# Changing a nanobody against a SnoaL-like domain-containing protein

The starting design was a 117-residue nanobody directed at a SnoaL-like domain-containing protein.

Nanobody: DVQLVESGGGVVQPGGSLRLSCVASGYLVGIIMYGWYRQAPGKEREKVAHILGRDGEFYADSAKGRFTISRDESKNTVYLQMNSLRPEDTAAYYCRAAGAFGFDAYWGQGTLVTVSS

Target: MTRTDLHSDALPSTVRGFLAAGTVHDADTASSFLTADVVVVDQDETFRGRDEVHAFLRDAGSEFEYTTEQTGARRVDDDHWVVTLRLEGTFPGGVAELDYRFTLRAGLIAELVIANHEA

Modelled complex:
Amino acid sequence: MTRTDLHSDALPSTVRGFLAAGTVHDADTASSFLTADVVVVDQDETFRGRDEVHAFLRDAGSEFEYTTEQTGARRVDDDHWVVTLRLEGTFPGGVAELDYRFTLRAGLIAELVIANHEA
Amino acid sequence: DVQLVESGGGVVQPGGSLRLSCVASGYLVGIIMYGWYRQAPGKEREKVAHILGRDGEFYADSAKGRFTISRDESKNTVYLQMNSLRPEDTAAYYCRAAGAFGFDAYWGQGTLVTVSS
């Protein structure tokens, strides 16, 4: 098991900025961290390009109230990072633990895969 | 709880058209995407089209120019208009409704489309 738990300050500023914008549902700011050809995969649904990903970021979770807590972070290499988030709130089930798997290219997010965290 | 009921499948000749309907009911809060998927015998299920929000449309390459996804919010209904049908479009067609982050996701039971001469 090659797990490295990281303090949030160890994450790339792009990843930190993206997650902070997401916490406040600021899709415009979140989109500024993305490549033009970004791909987001959320629970096996794929969204491609800045326009579609912006719409996803704007609408994702917007009908619910929930808190977001970072519970883990791992560097795979300089361009691949995994952040684990715990969401608690009004959505069905009330609790979700998610891995955000980032692929960076030239300091921007080129791919984000969101899936259930498996311990 | 959400229910999705597809209709409009059937047998049609090559070059023909069909319109599939998917009526959504129940607690639709948090649903951000509706999609059409298909599964041909012996093949994996594949996305055909989706609509994100009100007008964010996506089409698989096999569907572009021939199929149109649309949504009537007042009827909670999603449509797939399929034109210029080919034998390779033969499949069970499934409606999907999904929220973000795995909060909720639902499938219909499917409607069969057969394209044969």

All structures, and every change's effect on binding, were computed rather than measured. Numbering is sequential along each chain, with no antibody scheme.

The nanobody's CDR3 laid F101 and F103 against hydrophobic target side chains. CDR1 rested on target F56, D59, E63 and F64, and CDR2 on target F47, E52, A55 and F56. Binder Y37, K47 and R96 made polar contacts with target E45. This design was the first reference, the best so far against which a step was compared.

## Step 1: V29F+G102I

Binder V29 lay against target E63 and F64, while G102 grazed target D42 and Q43. The predicted binding outlook was strongly negative. F29 kept the same partners, and I102 reached target A96, L98 and N116. These contacts do not explain the loss; perhaps the loop needed glycine's flexibility.

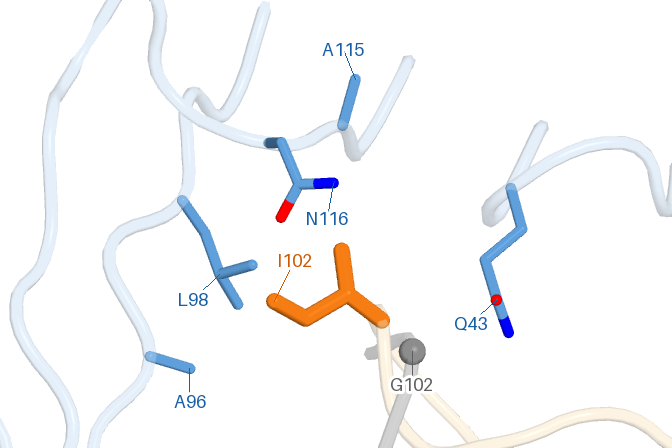
G102I is shown near target A96, L98 and N116, with the old side chain gray, the new one orange and target residues blue. Only one of the repeated predictions is pictured each time, with dashes for its possible hydrogen bonds; some don't hold up in repeat predictions, and the text doesn't count them.

## Step 2: I32K+F101L

Binder I32 touched target F56 and D59. F101 contacted target A60, L98 and I114, with backbone hydrogen bonds to D42 and Q43. Taken together, the changes were predicted to disfavor binding heavily. K32 formed a salt bridge with target E63 but left F56, and L101 lost target A60 and Q43. The added ion pair probably could not repay the lost hydrophobic contact.

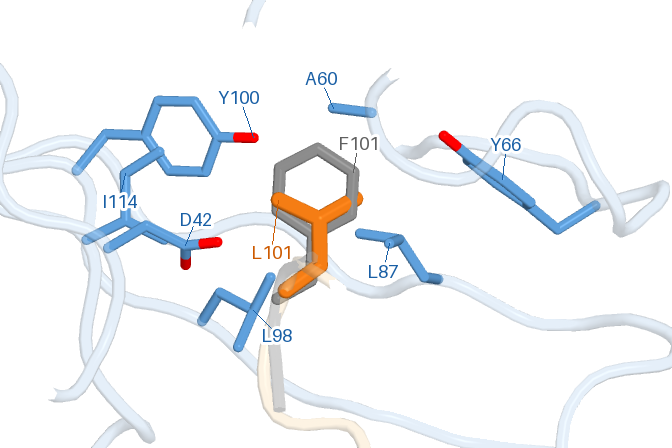
F101L is shown among target D42, A60, L98 and I114.

## Step 3: M33S+F101P

Binder M33 leaned on target E45, and F101 occupied the hydrophobic patch around target L98. The pair was expected to weaken binding greatly. No reliable pose emerged, leaving no contacts to interpret.

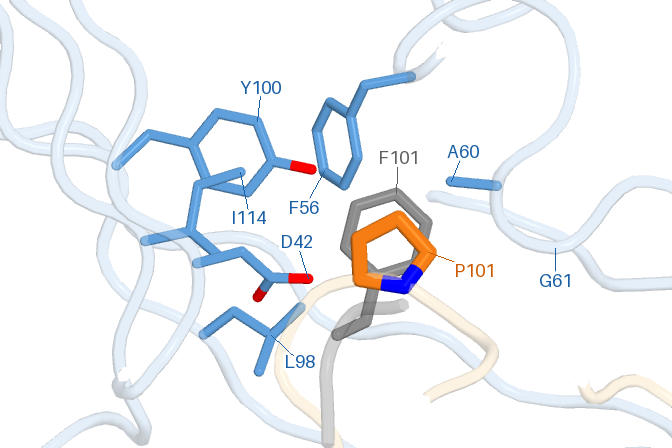
F101P is shown with target D42, F56 and I114.

## Step 4: H50K+G53S

In CDR2, H50 touched target F47 and hydrogen-bonded to E52, while G53 brushed target D59. With these changes, modelled binding improved, and the design became the reference. K50 formed a salt bridge with target E52 and a hydrogen bond to the T46 backbone. S53 added little directly, but binder R54 now paired with target D59. Better charge matching with this acidic surface plausibly helped.

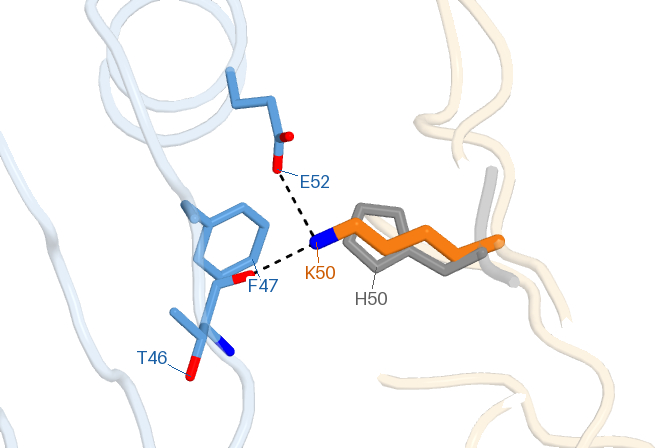
H50K is shown beside target T46, F47 and E52.

## Step 5: F58M+G99E

Binder F58 rested on target E52, and G99 skimmed target D42. With both replaced, the modelled binder appeared to bind far less tightly. The pose shifted, M58 made almost no contact, and E99 met target F64 close to E63. Repulsion between the glutamates and loss of the ring may both have contributed.

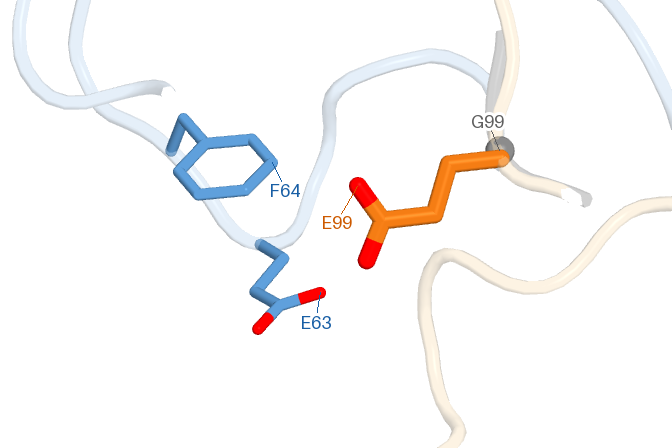
G99E is shown beside target E63 and F64.

## Step 6: L52F

CDR2's L52 lay against target F47 and E52. The computed binding outlook for L52F was positive, and it entered the reference. F52 contacted target F47, A55 and F56, while binder K50 gained a salt bridge to target E45. This single change earned the credit, probably because a ring fitted the two target phenylalanines better.

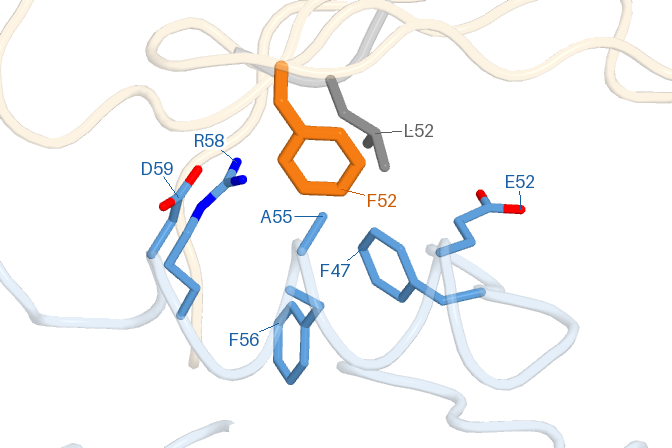
L52F is shown among target F47, A55 and F56.

## Step 7: M33D+F58L

Binder M33 touched target E45 and F47, and F58 covered target D51, E52 and A55. As a pair, the changes were predicted to disfavor binding strongly. The pose moved, with L58 on target F47, E52 and A55. D33 sat near target E45, suggesting charge repulsion.

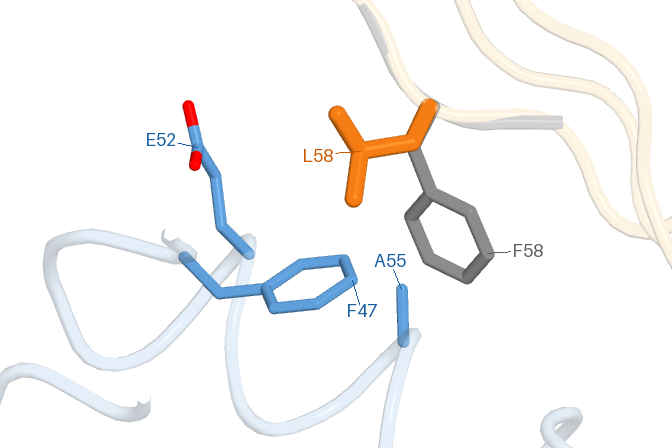
F58L is shown near target F47, E52 and A55, with the old binder laid onto the new pose.

## Step 8: I31L+F101L

Binder I31 scarcely reached target E63, whereas F101 contacted target A60, L87, L98 and I114. These changes were expected to weaken binding. L31 had no consistent partner, and L101 kept only A60 of those four. Leucine was probably too small to span the patch.

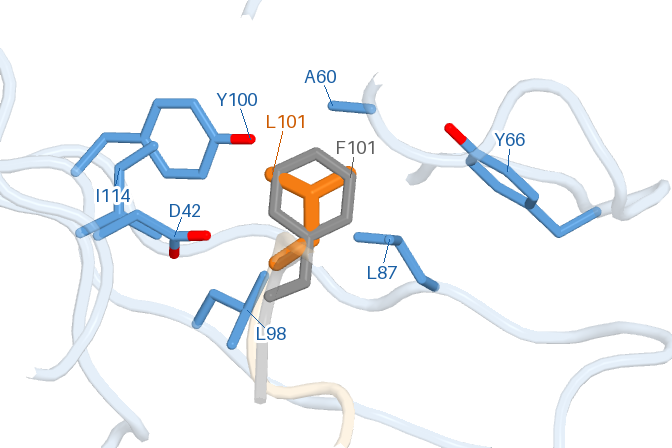
F101L is shown with target A60, L87, L98 and I114.

## Step 9: F58L+F101L

Binder F58 lay along the target helix at D51, E52 and A55, and F101 sat in the hydrophobic patch. With two leucines, computed binding weakened sharply. L58 retained only target E52, while L101 lost target L87 and the bond to Q43. The larger drop than in step 8 suggested that the ring at 58 mattered too.

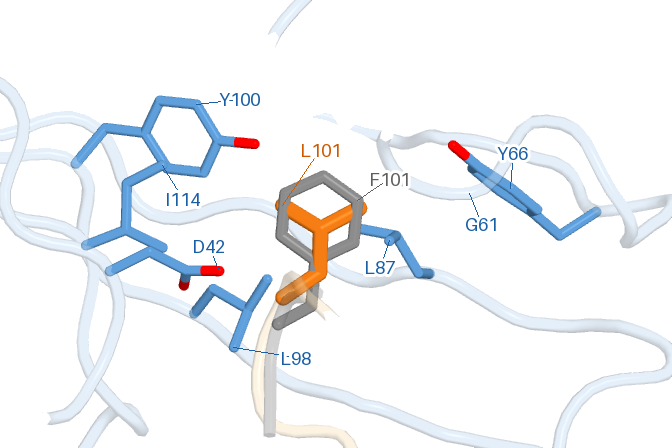
F101L is shown near target D42, L87, L98 and I114.

## Step 10: K50R+A100G

Binder K50 bridged target E45 and E52, and A100 touched target F56 and A60. With these changes, the binder was predicted to bind about as tightly, so the reference stayed. R50 preserved both salt bridges, while G100 made only faint contact. Either positive side chain seemed workable at 50, although opposing effects could have cancelled.

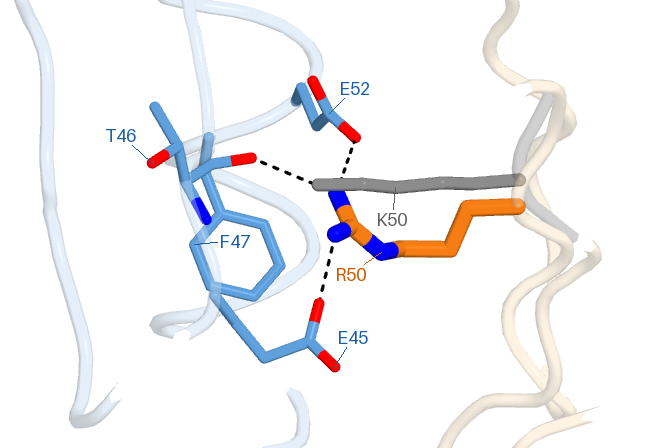
K50R is shown with target E45, T46, F47 and E52.

## Step 11: V29S+G102L

Binder V29 rested on target F64, and G102 lightly touched target D42 and Q43. The modelled binding outlook was negative. S29 traded its hydrophobic contact for a hydrogen bond to target E63, and L102 reached target F91 and A96. As in step 1, bulk at 102 may have strained the loop, but position 29 changed both times.

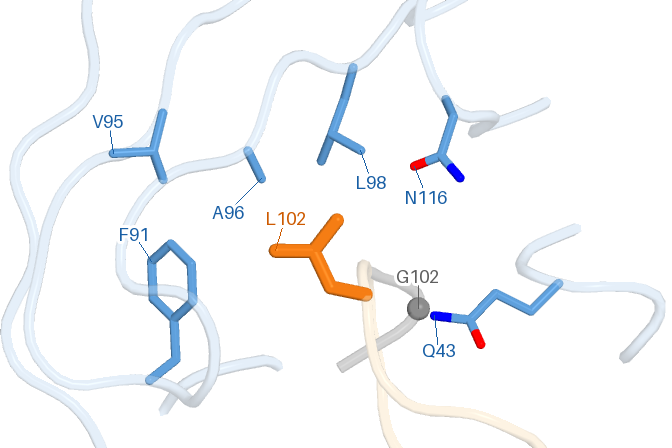
G102L is shown near target Q43, F91 and A96.

## Step 12: R54N+F101P

Binder R54 paired with target D59, close to the like-charged R58, while F101's backbone bonded to target D42 and Q43. Taken together, the changes appeared to disfavor binding in the model. N54 replaced the salt bridge with hydrogen bonds. P101 touched target F56 and I114 but lost both backbone bonds, plausibly in part because proline lacks an amide hydrogen.

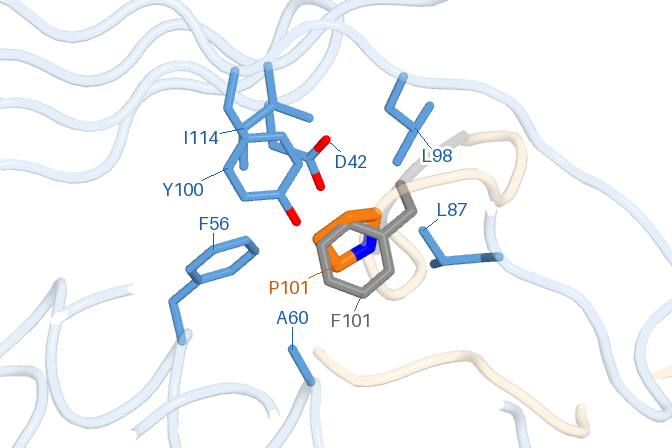
F101P is shown among target D42, F56, L98 and I114.

## Step 13: G99L+F101Y

In CDR3, G99 grazed target D42, and F101 spanned target A60, L87, L98 and I114. The pair was expected to leave binding about as it was, and the reference stayed. L99 reached target F64 and P92, while Y101 kept the old contacts and added target F56. Extra contacts thus brought no evident gain.

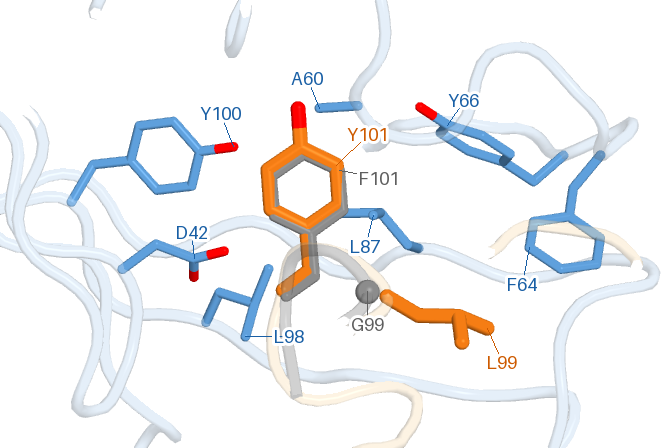
G99L+F101Y is shown with target D42, F64, L87 and L98.

## Step 14: F101Y

Binder F101, with its hydrophobic contacts and backbone bonds to target D42 and Q43, was changed alone. With F101Y, predicted binding held steady, and the reference kept phenylalanine. Tyrosine reproduced the contacts, suggesting that the ring mattered and the hydroxyl was merely tolerated.

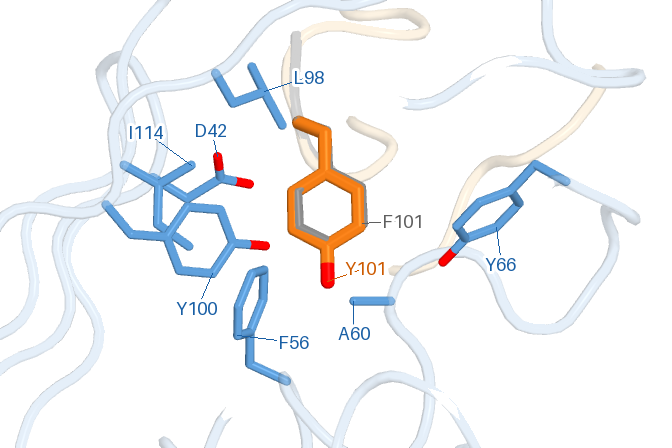
F101Y is shown among target D42, A60, L98 and I114.

## Step 15: S53K+D104N

CDR2's S53 had no stable partner, and CDR3's D104 brushed target P92. With these changes, the modelled binder appeared to bind more tightly and became the reference. K53 formed a salt bridge with target E63, N104 grazed target F64, and binder F103 regained target L87. Both changes made the binder more positive, so either could have suited this acidic site.

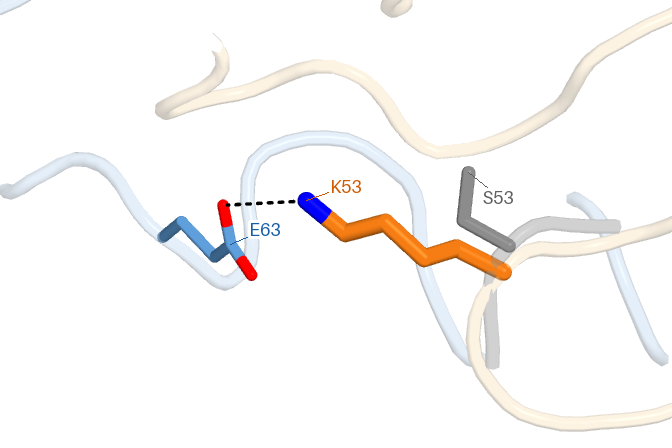
S53K is shown beside target E63.

## Step 16: I32V+N104H

Binder I32 lay on target F56 and D59, while N104 only just reached target F64. The predicted binding outlook was negative. H104 settled against target F64 and P92, but the shorter V32 lost target F56. That loss may have outweighed the new contacts.

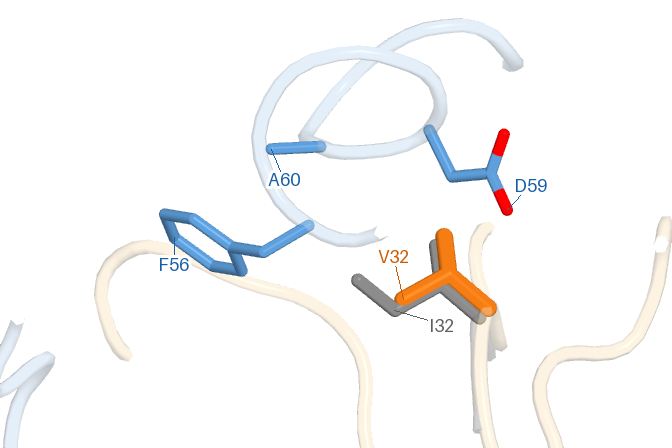
I32V is shown near target F56, D59 and A60.

## Step 17: K50H+F101P

Binder K50 paired with target E45 and E52, and F101 filled the patch while bonding to target D42. Together, the changes were computed to disfavor binding severely. H50 hydrogen-bonded to target E45 without either salt bridge, and P101 lost the backbone bond along with target A60, L87 and L98. Losing both charge and ring probably explained the drop.

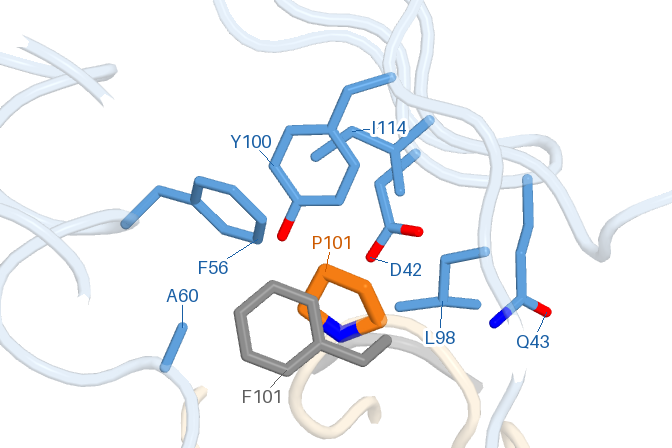
F101P is shown with target D42, Q43, F56 and I114.

## The resulting design

The best design came from step 15 and carried H50K+L52F+G53K+D104N, with position 53 having passed through serine. It was predicted to bind far better than the start, with a confidently modelled interface.

Final sequence: DVQLVESGGGVVQPGGSLRLSCVASGYLVGIIMYGWYRQAPGKEREKVAKIFKRDGEFYADSAKGRFTISRDESKNTVYLQMNSLRPEDTAAYYCRAAGAFGFNAYWGQGTLVTVSS

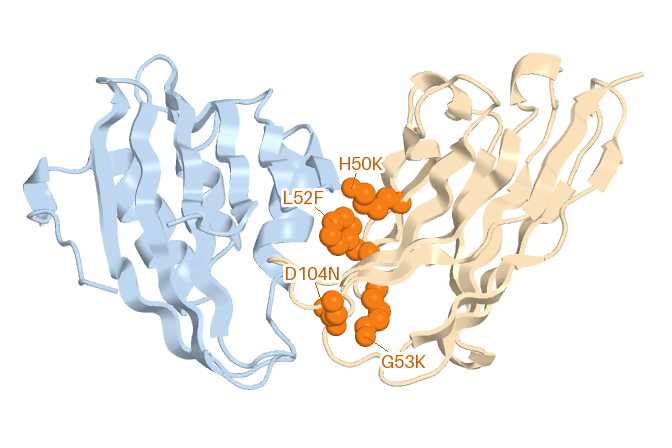
The final complex is shown with the target pale blue, the binder pale orange and side chains that differ from the start as orange spheres.

## What this target wants

The predictions favor positive charge facing the target's acidic residues. That means lysine or arginine at binder position 50 for target E45 and E52, K53 for target E63, R54 for target D59, and R96 for target D44 and E45.

They also favor aromatic rings: F52 against target F47 and F56, F58 along the target helix, and phenylalanine or tyrosine at 101 against target A60, L87, L98 and I114. Binder V29, I32, M33 and the unvaried F103 supply further hydrophobic contact.

The predictions argue against acidic residues at binder positions 33 and 99, leucine or proline at 101, bulk at 102, and giving up I32 or F58. These warnings all rest on paired changes, so each residue's share remains an inference.